# Designing a minibinder against a LytTr DNA-binding domain-containing protein

The target is a LytTr DNA-binding domain-containing protein from Spirosoma endophyticum.

Target sequence: MRKLKLSPKKLTAHQQAALVRLSSLDNYSYLHMNDGKAHLFPATLAQYESQLPTFIRIHRRHLINLDYVQEAVKTNSRQAHVTMLSGEKLPIAKRRITDVIPQLNLALSSRCWQTRQD

Starting binder: MSEMERRFVRIFRRFSLEELERMLERVADVINEVAESGLSKSDRKRMFDFLFAMYEALVEVIDEKEAQQ

Backbone model:
């Protein structure tokens, strides 16, 4: 069996760990997996956000897994983005910057600190 | 479960697990092709209603057959 079976009604812990980010298409969501494939399902980002409390909504079109974030960059008071481990850059919505940036920086600092700890 | 999904479940039960897994892969590919198409929002929705019913039915029958063995 070569194809990962996904169930949009429930995601296992292993599937959630492999889920890099979600993006929106109309009333549907793309689930972007760590193998580089994306799968479209008939639920909104808001619906998935309620099921994925450890993911962060950075934009009306983007819900991301903290484990796959490389950095968060605030260019100025109105512009910020996230760089994913893949190198992909995703915008942080202007109205979300003040809430999202501290959360990302805290999560990234904790991960970096843990990595350096002997 | 929708009535369309229930009808697909009945149809798919007669196929082998291997055939169903191949069908699931193909349906997922078609869903992505429709999502990336130049079709109108309403045309995509009509196709998605059909394709997602197929997808969910395939997952249901695959789960069912895996539980039997």
């Amino acid at each position: 069996m070569r194809k990962l079976k996904l169930s949009p009604k429930k995601l296992t812990a292993h599937q959630q760990a492999a889920l890099v980010r979600l993006s929106s298409l109309d009333n549907y969501s793309y689930l972007h997996m760590n193998d580089g494939k994306a799968h479209l399902f008939p639920a909104t980002l808001a619906q998935y956000e309620s099921q994925l409390p450890t993911f962060i909504r950075i934009h009306r079109r983007h819900l991301i897994n903290l484990d796959y974030v490389q950095e968060a960059v605030k260019t100025n008071s109105r512009q910020a983005h996230v760089t994913m481990l893949s190198g992909e850059k995703l915008p942080i919505a202007k109205r979300r910057i003040t809430d999202v940036i501290p959360q990302l920086n805290l999560a990234l600092s904790s991960r970096c600190w843990q990595t350096r700890q002997d | 479960m929708s009535e369309m999904e229930r009808r697909f479940v009945r149809i798919f039960r007669r196929f082998s697990l291997e055939e169903l897994e191949r069908m699931l892969e193909r349906v997922a590919d078609v869903i992505n092709e429709v999502a990336e198409s130049g079709l109108s929002k309403s045309d995509r929705k009509r196709m998605f209603d059909f394709l997602f019913a197929m997808y969910e039915a395939l997952v249901e029958v695959i789960d069912e057959k895996e539980a039997q063995q």

All structures and binding effects here are model predictions, and experiments might show something different.

## The end of helix 3 and the middle of helix 2

Q: Step 1 swaps Glu66→Trp in the binder's helix 3, where the glutamate forms a salt bridge with target Lys5. What happens?

A: Predicted binding is essentially unchanged. Trp66 lies against target Met1 and Arg2, while binder Glu25 loses contact with target Lys3. Gains and losses may cancel. The starting design remains the template, the best design so far, on which the next step builds.

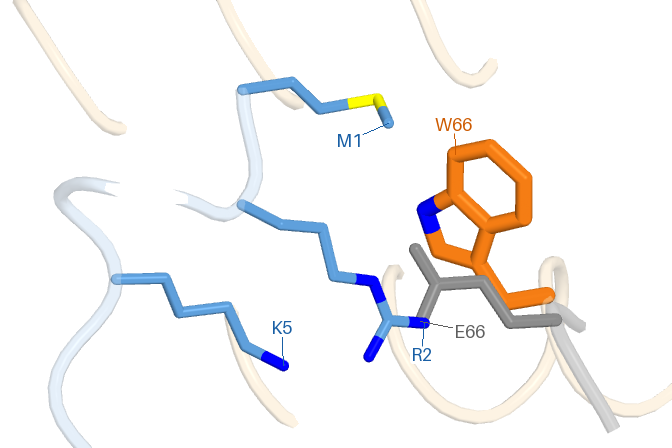
Glu66→Trp near target Met1, Arg2 and Lys5, with the old side chain gray, the new one orange and target residues blue. Dashes in these pictures mark polar contacts in a single prediction; only those that persist from model to model count as bonds in the text.

Q: Binder Asn32, in helix 2, hydrogen-bonds to the backbone of target Ala38, and binder Asp63, in helix 3, pairs with target Lys5. What does step 2, Asn32→Leu/Asp63→Glu, do?

A: It is predicted to strengthen binding, and both swaps enter the template. Leu32 settles against target Tyr30, Ala38 and His39. Glu63 finds no stable partner, and binder Val59 leaves target Lys5. Leucine's nonpolar packing is a plausible cause, though this step cannot separate the swaps.

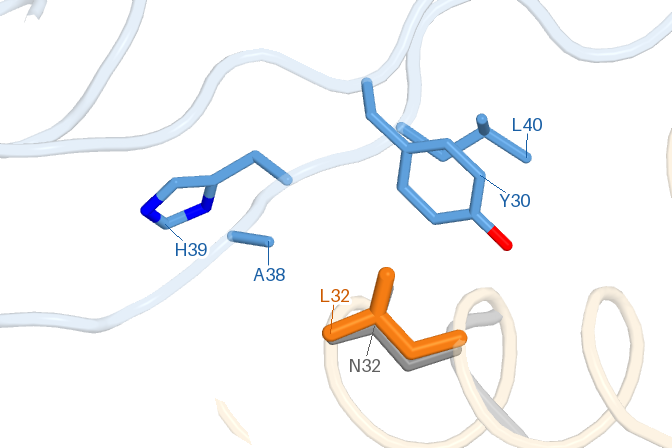
Asn32→Leu beside target Tyr30, Ala38, His39 and Leu40.

Q: Step 3 is Leu32→Gln/Lys41→Ala. It replaces that leucine and a helix 3 lysine resting on target Asp26. How does it fare?

A: Predicted affinity falls sharply, and no reliable bound arrangement emerges. Glutamine brings a polar amide to a site that suits leucine, and alanine removes a positive charge beside an acid. Either could be responsible.

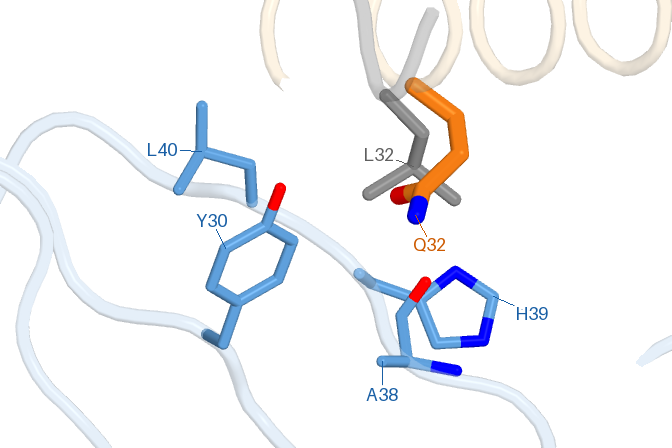
Leu32→Gln beside target Tyr30, Ala38, His39 and Leu40.

Q: In helix 2, binder Leu17 only grazes target Arg2, while Leu32 covers target Tyr30, Ala38 and His39. What comes of Leu17→Asp/Leu32→Phe in step 4?

A: The modelled interaction gets much weaker, with the binder's position uncertain. Phenylalanine may be too bulky, or aspartate may disturb the binder's own fold. The template keeps both leucines.

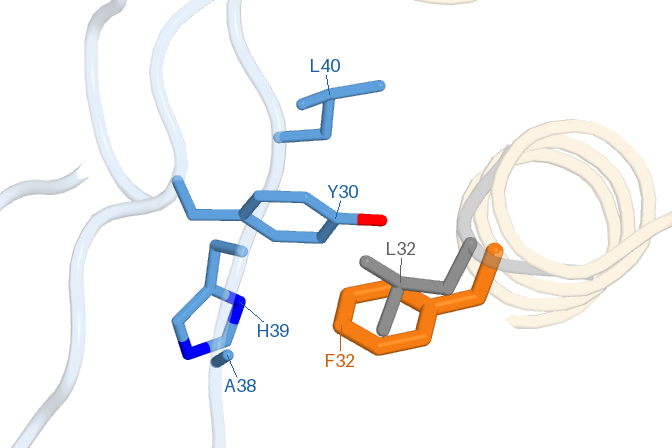
Leu32→Phe beside target Tyr30, Ala38, His39 and Leu40.

## Around target Leu40 and the N-terminal loop

Q: Binder Phe52, in helix 3, sits against target Tyr28, Leu40, Phe41 and Pro42. What does Phe52→Tyr do in step 5?

A: Predicted binding is reduced, so Phe52 stays. Tyrosine keeps those neighbours and even adds a hydrogen bond to the backbone of target Leu40, so the contacts do not explain the loss. Perhaps pulling a hydroxyl out of water costs more than the bond repays.

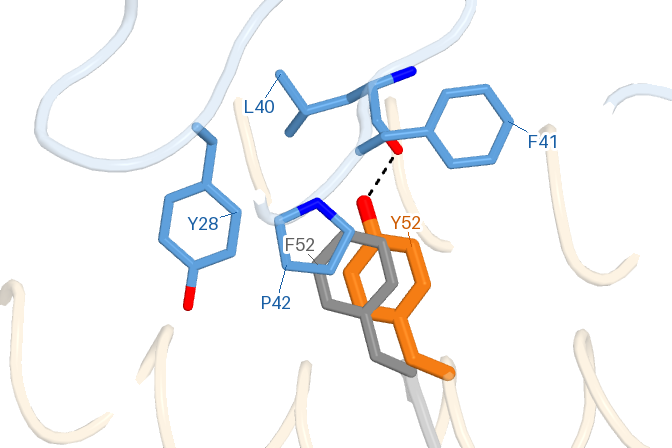
Phe52→Tyr among target Tyr28, Leu40, Phe41 and Pro42.

Q: Step 6, Phe52→Tyr/Glu56→Trp, changes the same ring along with a glutamate that leans on target Pro8. What is the result?

A: This pair is predicted to weaken binding greatly, and the complex cannot be modelled with confidence. The loss exceeds that from Tyr52 alone, suggesting that tryptophan crowds the target's loop, at least with tyrosine one turn away.

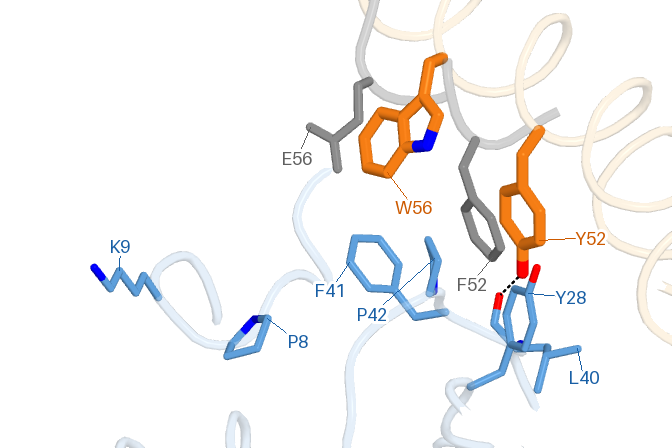
Phe52→Tyr/Glu56→Trp near target Pro8, Lys9, Tyr28, Leu40, Phe41 and Pro42.

Q: In helix 2, binder Glu21 forms a salt bridge with target Arg2, and Ile31 touches target Leu40. How does step 7, Glu21→Arg/Ile31→Met, turn out?

A: Predicted affinity drops steeply, leaving no trustworthy docking. Arginine could be repelled by the target's basic N-terminus, and flexible methionine may fit less snugly than branched isoleucine. Neither swap is kept.

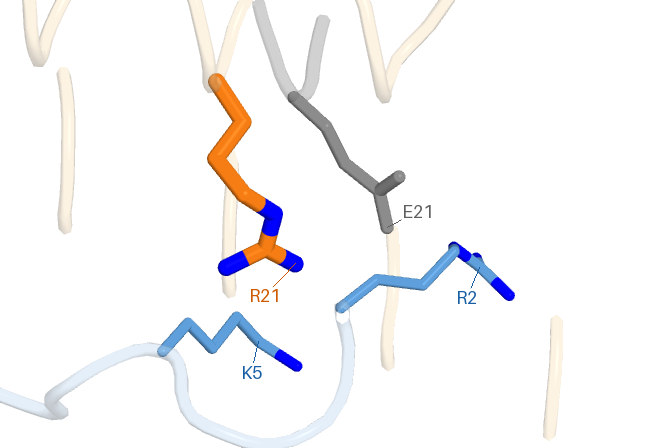
Glu21→Arg near target Arg2 and Lys5, with the variant laid onto the template's pose.

## Along helix 3

Q: Binder Arg44 and Glu66 make salt bridges with target Asp26 and Lys5, respectively. What follows from Arg44→Phe/Glu66→Trp in step 8?

A: The modelled interaction gets stronger, and this becomes the template. Phe44 lies on target Tyr28 and Leu40, and Trp66 on target Arg2. Other binder contacts shift: Phe48 gains target Phe41 and Pro42, Phe52 trades target Tyr28 and Leu40 for Pro8, and Lys41 stops resting on target Asp26.

Trp66 alone made little difference in step 1, so an aromatic ring extending the hydrophobic contact at 44 is the likelier cause. That earlier template was different, however, and Phe44 is never introduced alone.

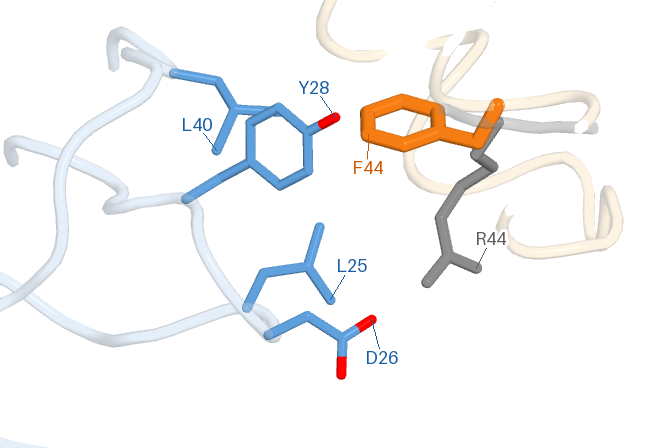
Arg44→Phe near target Leu25, Asp26, Tyr28 and Leu40.

Q: Binder Glu63 now touches target Lys5. What if step 9 restores the original residue with Glu63→Asp?

A: Predicted binding stays about level, and the template retains Glu63. Aspartate regains the salt bridge with target Lys5, but water may compete for such a pair and limit its value. This also points toward Leu32 as the useful swap in step 2.

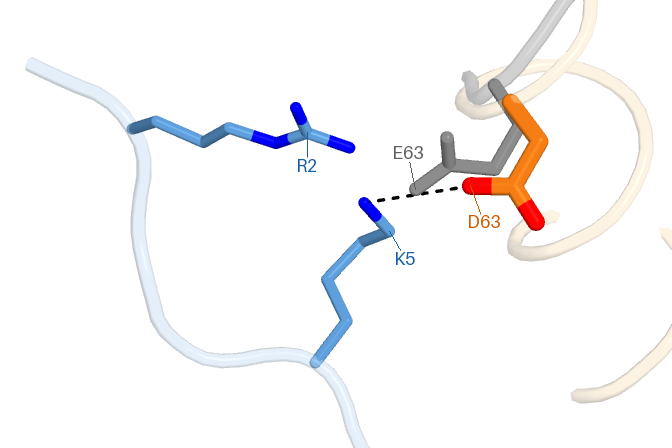
Glu63→Asp near target Arg2 and Lys5.

Q: Step 10 makes the swap Phe44→Val, where the binder's ring meets target Tyr28 and Leu40. What is the effect?

A: Predicted binding is greatly reduced, with no dependable placement of the binder. Valine is hydrophobic too, but it probably lacks the reach of either phenylalanine or the original arginine. It is also a poorer helix former.

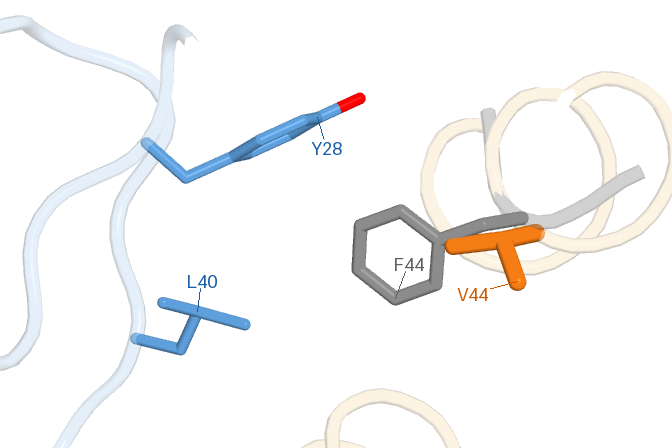
Phe44→Val beside target Tyr28 and Leu40, with the variant laid onto the template's pose.

Q: Binder Glu56 now only brushes target Pro8 and Lys9. What does Glu56→Met do in step 11?

A: Predicted affinity rises, and Met56 joins the template. It rests on target Pro8, while binder Val59 regains contact with target Lys5. A slim, flexible, nonpolar chain probably suits the proline ring better than charged glutamate or the bulky tryptophan of step 6.

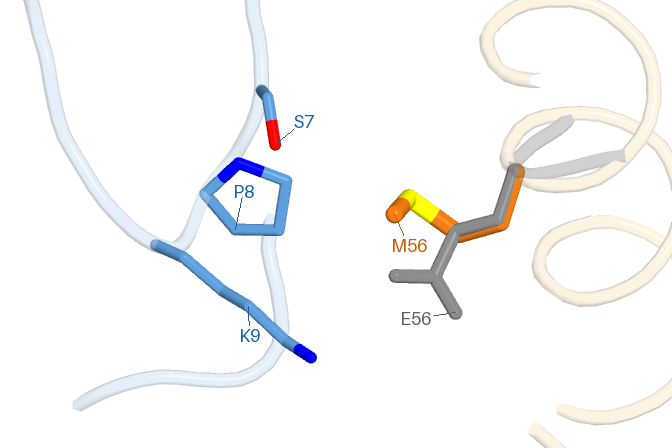
Glu56→Met beside target Ser7, Pro8 and Lys9.

## The nonpolar faces of helices 2 and 3

Q: In helix 2, binder Leu24 lies along target Lys5 and Ile31 against target Leu40. What about Leu24→Arg/Ile31→Val, step 12?

A: The swaps are predicted to weaken binding severely, and no clear binding mode remains. Arginine puts a positive charge beside a lysine, while valine shortens a hydrophobic contact. Their shares of the loss are unknown.

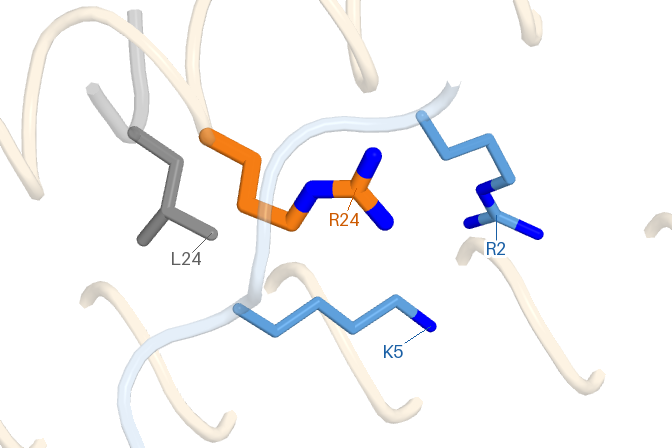
Leu24→Arg near target Arg2 and Lys5.

Q: Binder Ala35, in helix 2, is just within reach of target Leu25, Tyr30 and Leu40, and Phe52 contacts target Pro8, Phe41 and Pro42. Where does step 13, Ala35→Trp/Phe52→Ile, lead?

A: It leads to a far weaker modelled interaction and an unsettled complex. There may be no room for tryptophan at 35, and isoleucine lacks the flat ring at 52. The template is left as it is.

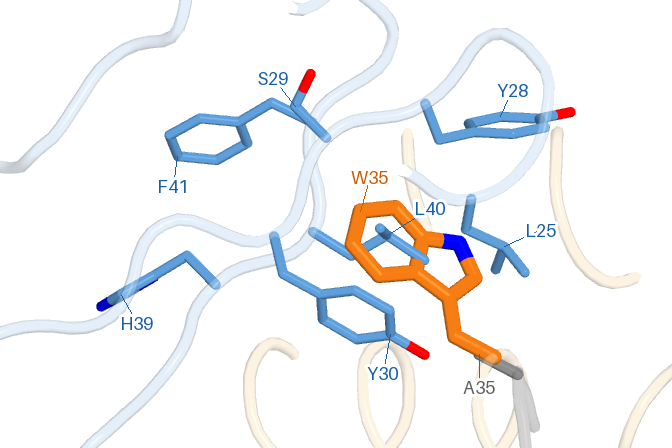
Ala35→Trp near target Leu25, Tyr28, Tyr30, Leu40 and Phe41, with the variant laid onto the template's pose.

Q: Step 14 revisits Phe52→Tyr, now that the ring's neighbours are target Pro8, Phe41 and Pro42. How does it do here?

A: Predicted affinity falls a long way. Tyr52 touches the same residues, this time without the backbone hydrogen bond. The contacts again give no clear explanation, but both templates are consistent with a hydroxyl being costly in this nonpolar site.

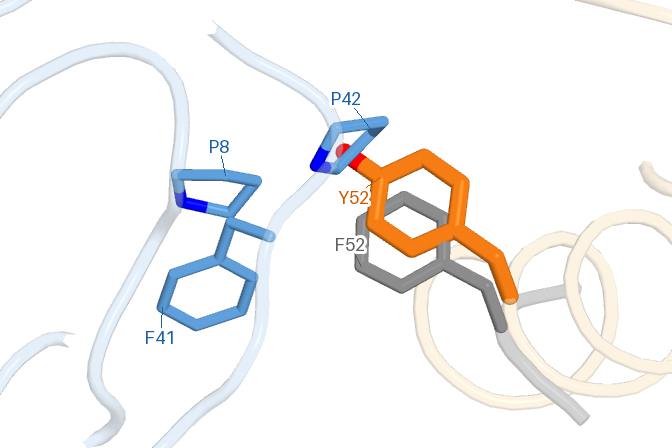
Phe52→Tyr among target Pro8, Phe41 and Pro42.

Q: Binder Leu32 currently sits on target Tyr30 and Ala38. What does Leu32→Phe do by itself in step 15?

A: Predicted binding is sharply reduced, and the binder has no convincing position. Phenylalanine alone is enough to cause the loss, as it may have been in step 4. The site seems to reward leucine's size and shape as well as its hydrophobicity.

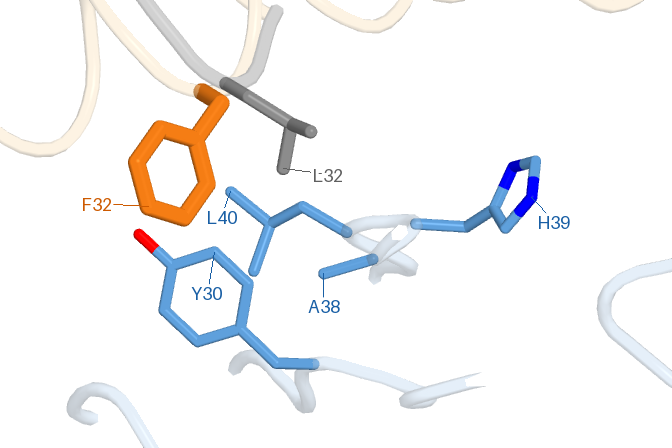
Leu32→Phe beside target Tyr30, Ala38, His39 and Leu40.

## The charged edges and the aromatic centre

Q: In this template, binder Lys41 forms a salt bridge with target Asp26. What does step 16, Lys41→Ser, bring?

A: The modelled interaction gets much weaker, and the docking becomes doubtful. Serine, like alanine in step 3, is short and uncharged. With Arg44 gone, Lys41 is the remaining partner for target Asp26, which may explain why this bridge seems to matter more than the one at 63.

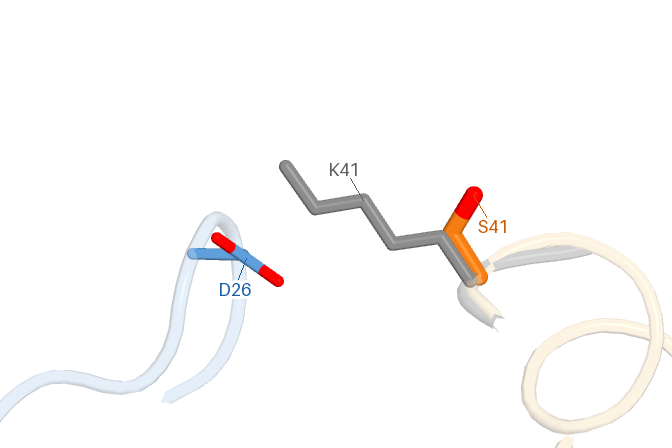
Lys41→Ser near target Asp26, with the variant laid onto the template's pose.

Q: Binder Phe48, in helix 3, spans target Tyr28, Leu40, Phe41 and Pro42, and Trp66 touches target Arg2. How does Phe48→Leu/Trp66→Glu perform in step 17?

A: Predicted affinity plunges, and the model cannot place the binder reliably. Glutamate and tryptophan at 66 were comparable in step 1, so suspicion falls on losing the broad ring at 48, although that swap is not tested alone.

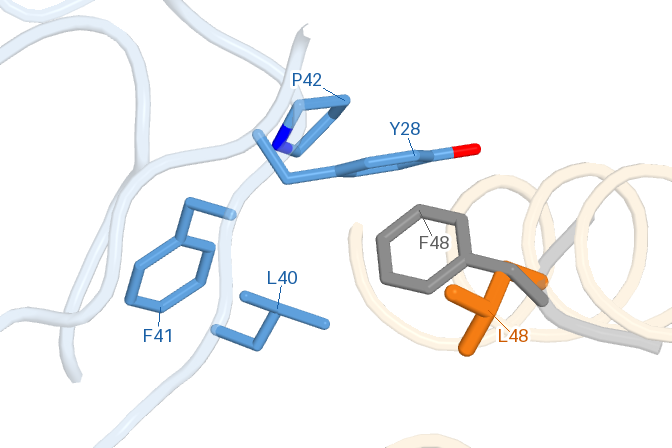
Phe48→Leu among target Tyr28, Leu40, Phe41 and Pro42.

Q: In helix 2, binder Glu25 makes a salt bridge with target Lys37, and Glu36 skims target Tyr30. What happens with Glu25→Met/Glu36→Asp in step 18?

A: Together they are predicted to weaken binding greatly, with no well-defined complex. Methionine cannot keep the charge pair, and aspartate favors helices less than glutamate does. Either might contribute, and both glutamates stay.

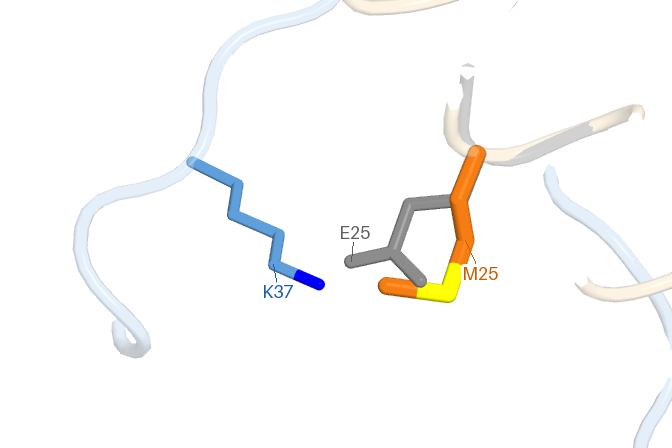
Glu25→Met near target Lys37, with the variant laid onto the template's pose.

## The whole interface

The best design is the template from step 11, carrying Asn32→Leu/Arg44→Phe/Glu56→Met/Asp63→Glu/Glu66→Trp. Its predicted binding is much improved over the start, and its interface is modelled with confidence.

Final binder: MSEMERRFVRIFRRFSLEELERMLERVADVILEVAESGLSKSDFKRMFDFLFAMYMALVEVIEEKWAQQ

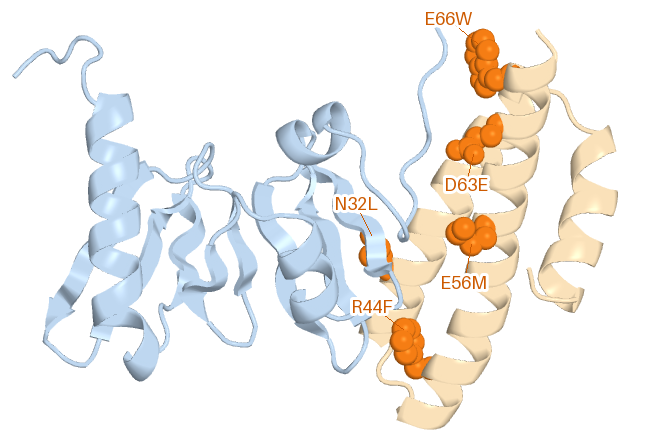
The final complex, with the target pale blue, the binder pale orange and side chains that differ from the start as orange spheres.

## What this target wants

The predictions favor a hydrophobic centre, with binder Phe44, Phe48 and Phe52 covering target Tyr28, Leu40, Phe41, Pro42 and Pro8. Beside it they favor medium-sized nonpolar side chains: binder Leu32 on target Tyr30 and Ala38, and binder Met56 on target Pro8. Binder Ile31 also meets target Leu40, though it is only ever changed in paired swaps. Binder Tyr55, never varied, touches target Phe41 and hydrogen-bonds to the backbone of target Leu6.

At the edges, the best-supported charge pair is binder Lys41 with target Asp26. Binder Glu21 and Glu25, facing target Lys5 and Lys37, look worth keeping on less direct evidence. Binder Leu24, Val59 and Ile62 line the side chain of target Lys5, while binder positions 63 and 66 appear more tolerant.

The clearest binder swaps to avoid, by these predictions, are phenylalanine at 32, serine at 41, valine at 44 and tyrosine at 52. The paired swaps also caution against tryptophan at 35 or 56, leucine at 48, and arginine facing the target's basic N-terminus.